# Mutating a minibinder against a LOG family protein

The target is a LOG family protein from Chloroflexota.

Target sequence: MGRVISVFGANAAVPGSADYEAARDLGRRLAKLGMVVQTGGYGGIMEAASRGAHEAGGHVIGVTCALFEESLALRANHWVQEEIKQPTLRARVVYLVEHCDGIVVMPGGIGTLSELALAWSFMQVGEIRRKPFIAVGGQWQRTLAAFVDANYVAARDLELLTLARTPAEAVRLLQQQLIQVPLTK

Starting binder sequence: DDFDGFDDDINNPESKRYAKVFKKWILVVVESSEGSISREEAEAFFKGDPTVKELERLFERVARNRR

Co-folded model of the target and the binder:
């Protein structure tokens, strides 16, 4: 129906914090454009994006992990309307990067970094199709400044990732790039 | 012996592609009113045909000063 956008970010951001409110604004903007917000389904940035999309009347998918629910008693956040439960963390992250039309990475920790790296690597080698892949905020700007080295990261791989300063900018770039990529099944 | 390095010649097609991405990334960072340089200053720098290493250094500087 609408384009599905996977949103990654920290599980620990609290309501009212800058990162939480930015993710909430991202979810709202995506939903206002008729896009479906898809997250890992739990707290922090995932919750904020889900909340923002729901508040704007959009559809919210949570891709959860049975292992987390068994071992950590985690449950999908209140704003998830459609839950897609995966058996393992590996299956969940693969689903999130593969079954979407675009990826937006908000600030986060090790789990978010691993999702960013996996999406990037999968697109580099063709494990998943190329799609809009946007990292938002200063954390990723500083991370890339430290990480990117022309001896190890080729131009064609660098081109896969777009930087944005804000949710509004990320959505604008996402729309621009999606116009150039037809919807595929 | 010497590490097999990136050819930072502005006429090298790989360098041109790389430079293009860094220019986009620099502009993203400097669009903040709190950036260390303005968009106009960044664009003036780009007109001088900087090498990839020069752009990398600028990106590192402006990204660091965001915090």

All structures and binding outcomes here are computed predictions; none has been measured.

## 1. Val28Ile/Glu56Leu

Does the Val28Ile/Glu56Leu mutant bind more tightly or more loosely than its parent, the starting binder?

Prediction: More loosely, so the parent stays.

The binder's Val28, in helix 1, rests against the target's Leu163, Ala164 and Arg165, while Glu56, in helix 3, grazes target Asp149 and Ala150. The mutant cannot be placed reliably, so its contacts are unknown. Either mutation could be responsible.

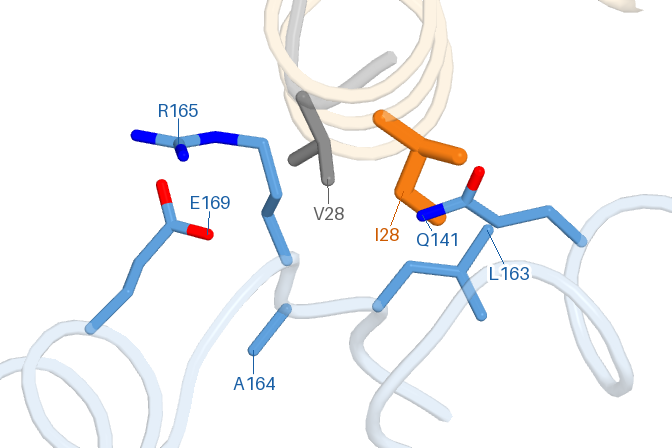
Val28Ile overlaid on the parent's pose, with the old side chain gray, the new one orange, and target residues including Leu163, Ala164 and Arg165 blue. Here and below, any dashes link polar atoms that lie close in one sampled model; a bond that most other predictions lack is treated as absent in the text.

## 2. Val21Ile/Glu31Trp

Should Val21Ile/Glu31Trp go into affinity maturation?

Prediction: No; it seems to undermine binding severely.

In the parent's helix 1, Val21 sits against target Leu158 and Glu159, and Glu31 just reaches target Arg165. Both replacements are larger, and no dependable pose emerges. Crowding is plausible, but cannot be pinned on either position.

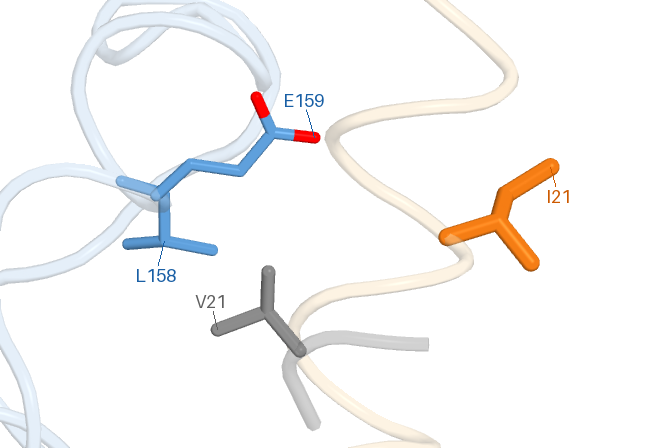
Val21Ile overlaid on the parent's pose, beside target Leu158 and Glu159.

## 3. Val29Ala

Suppose we introduce Val29Ala. What happens to binding?

Prediction: Binding increases, and this mutant becomes the parent.

Val29, in helix 1, presses against the target's Gln141, whereas alanine hardly reaches it. Why might less contact help? A smaller side chain may let the helix settle more comfortably, and alanine also favors helices more than β-branched valine does.

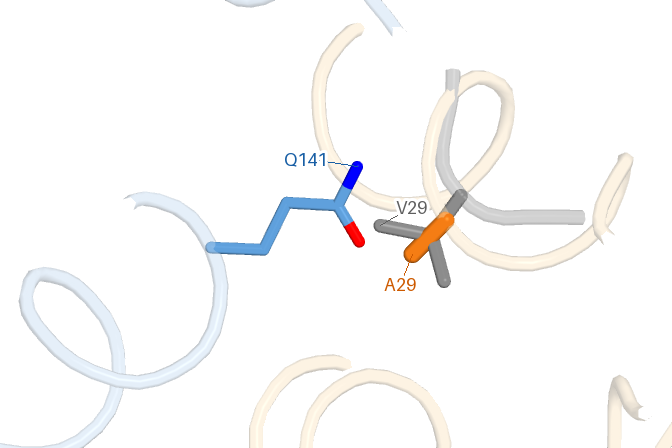
Val29Ala beside target Gln141.

## 4. Arg66Val

Is Arg66Val a tighter or a looser binder than its parent?

Prediction: Tighter, and the mutation is carried forward.

In the binder's C-terminal loop, Arg66 only brushes target Arg142. Valine nestles against target Gly138 and hydrogen-bonds to Arg142 through its backbone. Replacing a positive charge near an arginine with a compact nonpolar group may allow this approach. Among other shifts, binder Glu56 gains a hydrogen bond to the backbone of target Ala150.

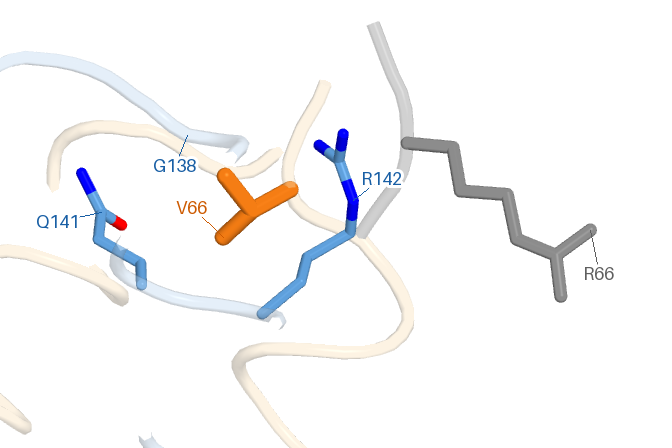
Arg66Val with target Gly138, Gln141 and Arg142.

## 5. Tyr18Ile/Phe22Leu

Does Tyr18Ile/Phe22Leu deserve a place in the design?

Prediction: Yes; it seems to boost binding, and both mutations join the parent.

In helix 1, Tyr18 hydrogen-bonds to the backbone of target Ala150 and contacts Ala150, Ala154, Ala155 and Leu158. Isoleucine keeps only Ala155 and Leu158. Phe22 lies against target Val148 and Leu158, whereas leucine merely skims Val148. Binder Trp25, meanwhile, trades target Val148 for Leu161. Smaller aliphatic side chains may suit this nonpolar patch better than aromatic rings, though the credit belongs to the pair.

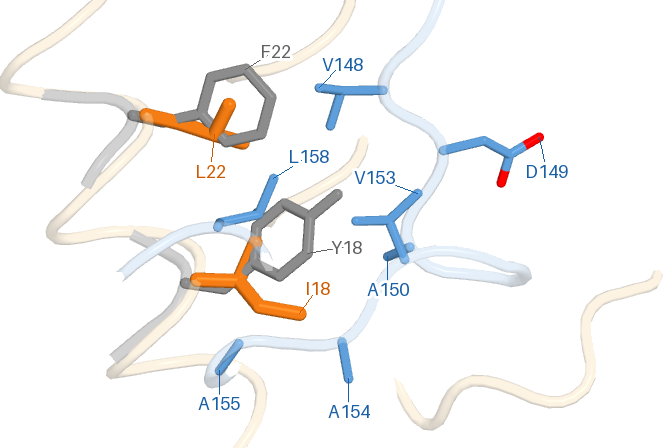
Tyr18Ile/Phe22Leu with target residues including Val148, Ala150, Ala155 and Leu158.

## 6. Arg67Lys

What happens to binding if we make Arg67Lys?

Prediction: It stays about the same, and the parent is kept.

The binder's terminal Arg67 lightly touches target Gly138 and Arg142. Lysine preserves the charge and forms a backbone hydrogen bond to Arg142, which may be worth little at a flexible chain end.

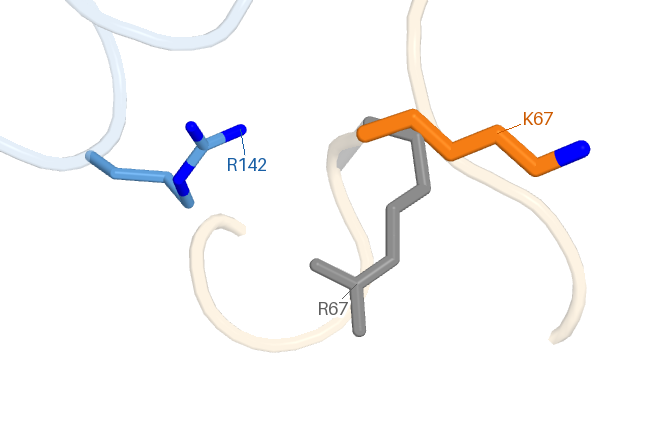
Arg67Lys beside target Arg142.

## 7. Phe6Glu

Does Phe6Glu tighten or loosen the binder's hold?

Prediction: Neither; affinity roughly matches the parent's, so Phe6 remains.

This loop phenylalanine leans on target Ala150 and Asn151, with a backbone hydrogen bond to Asn151. Glutamate makes no lasting contact, which suggests that those interactions contribute little.

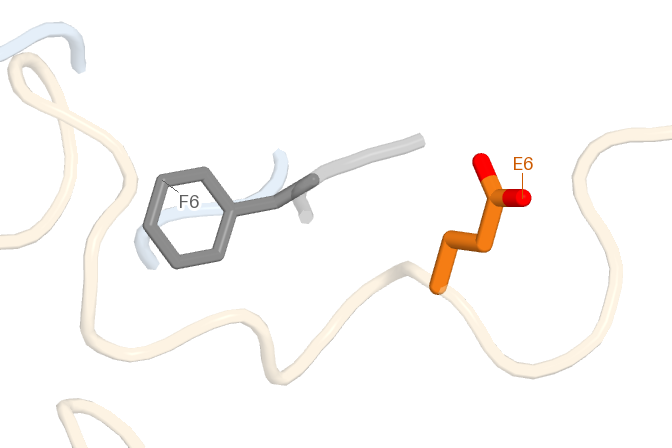
Phe6Glu with the parent overlaid on the mutant's pose and no target residue close enough to draw.

## 8. Ile18Gln/Glu56Asp

Should we take Ile18Gln/Glu56Asp forward?

Prediction: No; it appears to weaken binding.

Gln18 retains isoleucine's contacts with target Ala155 and Leu158 and adds hydrogen bonds to the target backbone at Ala150 and Val153. The shorter Asp56 loses glutamate's hydrogen bond to Ala150. That loss, or the cost of stripping water from a polar amide, may outweigh the new bonds.

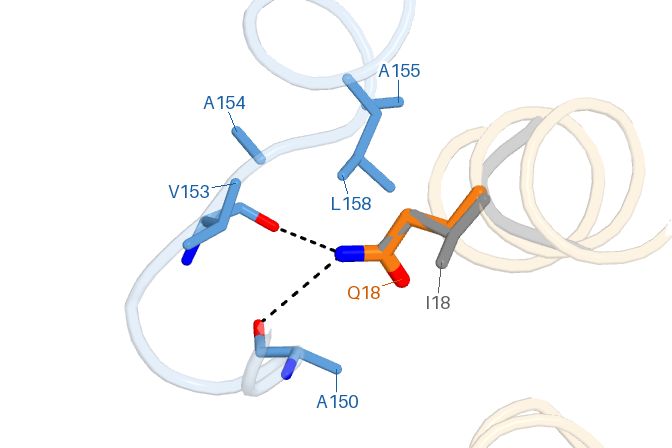
Ile18Gln with target Ala150, Val153, Ala154, Ala155 and Leu158.

## 9. Ser32Trp

How does binding respond to Ser32Trp?

Prediction: It falls sharply, so Ser32 stays.

This small helix 1 residue hydrogen-bonds to the target's Gln141. Tryptophan gives up that bond to lie against target Gly137 and Arg165. The binder shifts, and its Val66 loses touch with Gln141. The large ring probably cannot fit without displacing the binder.

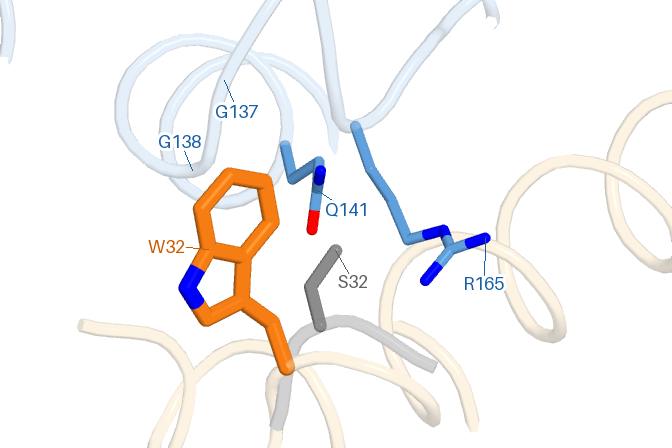
Ser32Trp with target Gly137, Gly138, Gln141 and Arg165.

## 10. Phe3Gln

Compared with the parent, is Phe3Gln tighter or looser?

Prediction: Neither; affinity is about equal, and the parent stands.

Position 3 lies in the binder's N-terminal loop, where neither side chain engages the target consistently. There seems to be little to gain or lose.

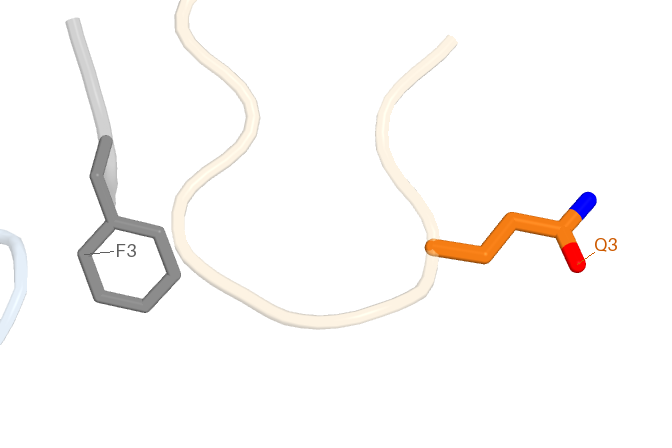
Phe3Gln with the parent overlaid on the mutant's pose and no target residue within drawing range.

## 11. Val21Phe/Glu56Trp

Is Val21Phe/Glu56Trp worth including?

Prediction: No; it seems to damage binding badly.

Bulky rings replace both the valine that meets target Leu158 and Glu159 and the glutamate that bonds to target Ala150. The mutant has no convincing pose. Both positions also changed in earlier unfavorable pairs, but neither has been mutated alone, so the blame stays unassigned.

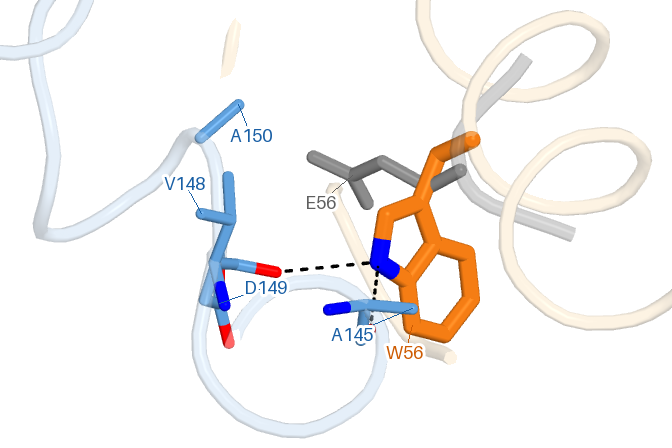
Glu56Trp with target Ala145, Val148, Asp149 and Ala150.

## 12. Glu31Asp/Glu60Leu

Suppose we try Glu31Asp/Glu60Leu. Where does binding go?

Prediction: It holds roughly steady, and neither mutation is adopted.

Asp31 keeps glutamate's charge and its contact with target Arg165. In helix 3, Leu60 settles against target Ala145, which Glu60 only grazes, while binder Val66 loses target Gln141. These changes may be minor, or may cancel.

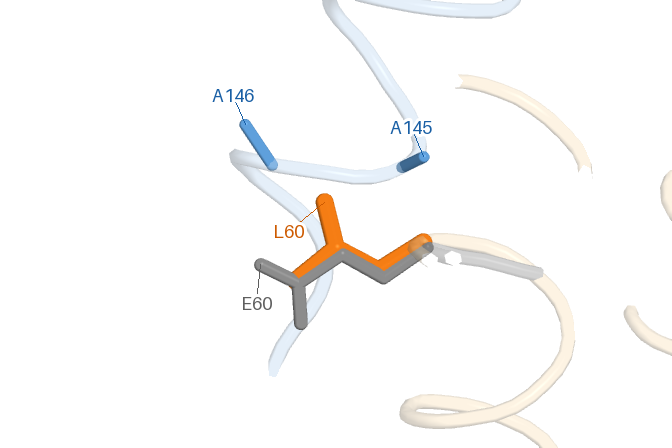
Glu60Leu beside target Ala145 and Ala146.

## 13. Glu14Ala/Phe59Pro

Is Glu14Ala/Phe59Pro a stronger or a weaker binder than the parent?

Prediction: Much weaker, so it is set aside.

Glu14, in helix 1, touches target Ala155 and hydrogen-bonds to its backbone; Phe59, in helix 3, covers target Leu144 and Ala145. The mutant's placement is uncertain. Alanine cannot make a side-chain hydrogen bond, and proline removes an aromatic ring and tends to break helices, so either could hurt.

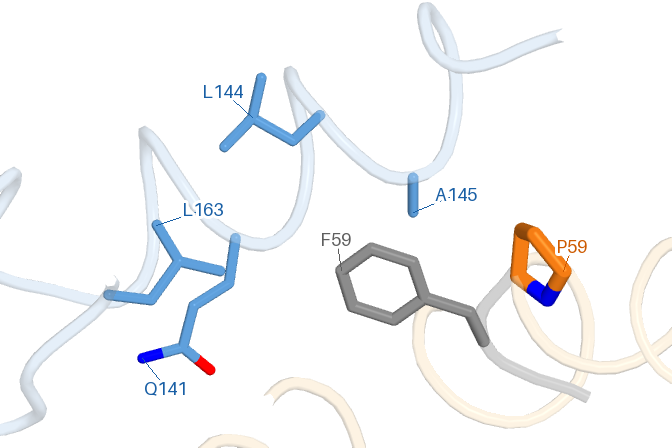
Phe59Pro overlaid on the parent's pose, with target Gln141, Leu144, Ala145 and Leu163.

## 14. Ala29His/Ser32Glu

Should affinity maturation include Ala29His/Ser32Glu?

Prediction: No; binding appears to suffer greatly.

The parent's Ala29 skims target Gln141, and its Ser32 hydrogen-bonds to the same residue. With both enlarged, no trustworthy pose is found. Alongside Val29Ala and Ser32Trp, this suggests that space near Gln141 is limited.

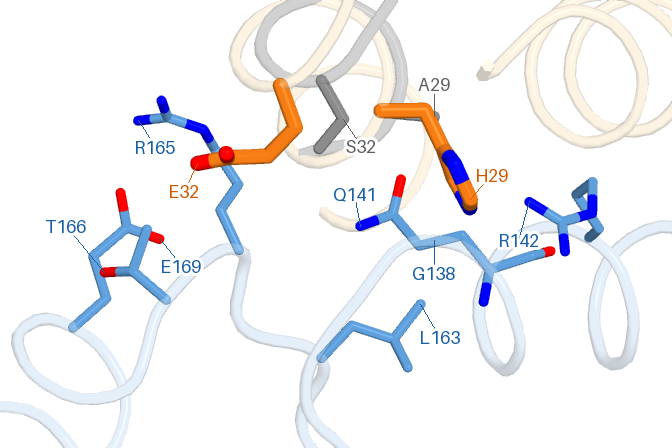
Ala29His/Ser32Glu overlaid on the parent's pose, with target residues including Gly138, Gln141 and Arg165.

## 15. Glu60Lys

What does introducing Glu60Lys do to binding?

Prediction: Binding essentially stays put, as does the parent.

Where Glu60 scarcely meets target Ala145, lysine lies against it and hydrogen-bonds to its backbone. As with leucine here, extra contact brings no evident benefit, so this position seems tolerant of different charges.

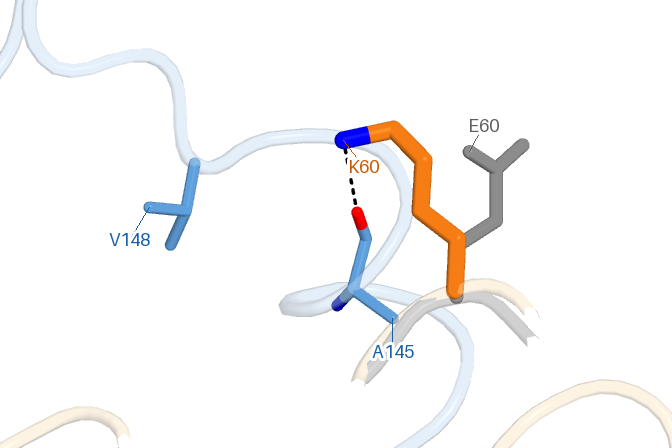
Glu60Lys with target Ala145 and Val148.

## What this target wants from a binder

The best design carries Tyr18Ile/Phe22Leu/Val29Ala/Arg66Val. It is predicted to bind far better than the start, with a confidently modelled interface.

Final binder sequence: DDFDGFDDDINNPESKRIAKVLKKWILVAVESSEGSISREEAEAFFKGDPTVKELERLFERVARNVR

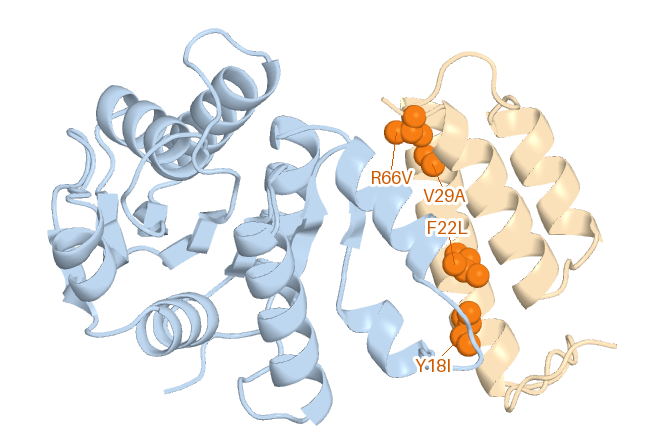
The final complex, with the target pale blue, the binder pale orange and side chains that differ from the start as orange spheres.

The predictions favor a nonpolar face on helix 1, where binder Ile18, Val21, Trp25 and Val28 meet a target patch built around Leu144, Leu158, Leu161 and Leu163. The binder's Phe59 extends that face from helix 3, and its compact, uncharged Val66 suits the region around target Gly138 and Arg142.

Polar contacts surround this core. Binder Glu14, Ser32 and Glu56 hydrogen-bond to target Ala155, Gln141 and Ala150, respectively, and binder Arg17 forms a salt bridge with target Glu159. Arg17 and Trp25 are never mutated, so their importance rests on modelled contacts alone.

Modest size is favored along helix 1: alanine at 29, serine at 32, and aliphatic side chains at 18 and 22 together. Binder positions 3, 6, 60 and 67 tolerate the replacements tried. The predictions argue against bulk near target Gln141 and, less certainly because the mutations come in pairs, against enlarging binder Val21, replacing Glu56 or putting proline into helix 3.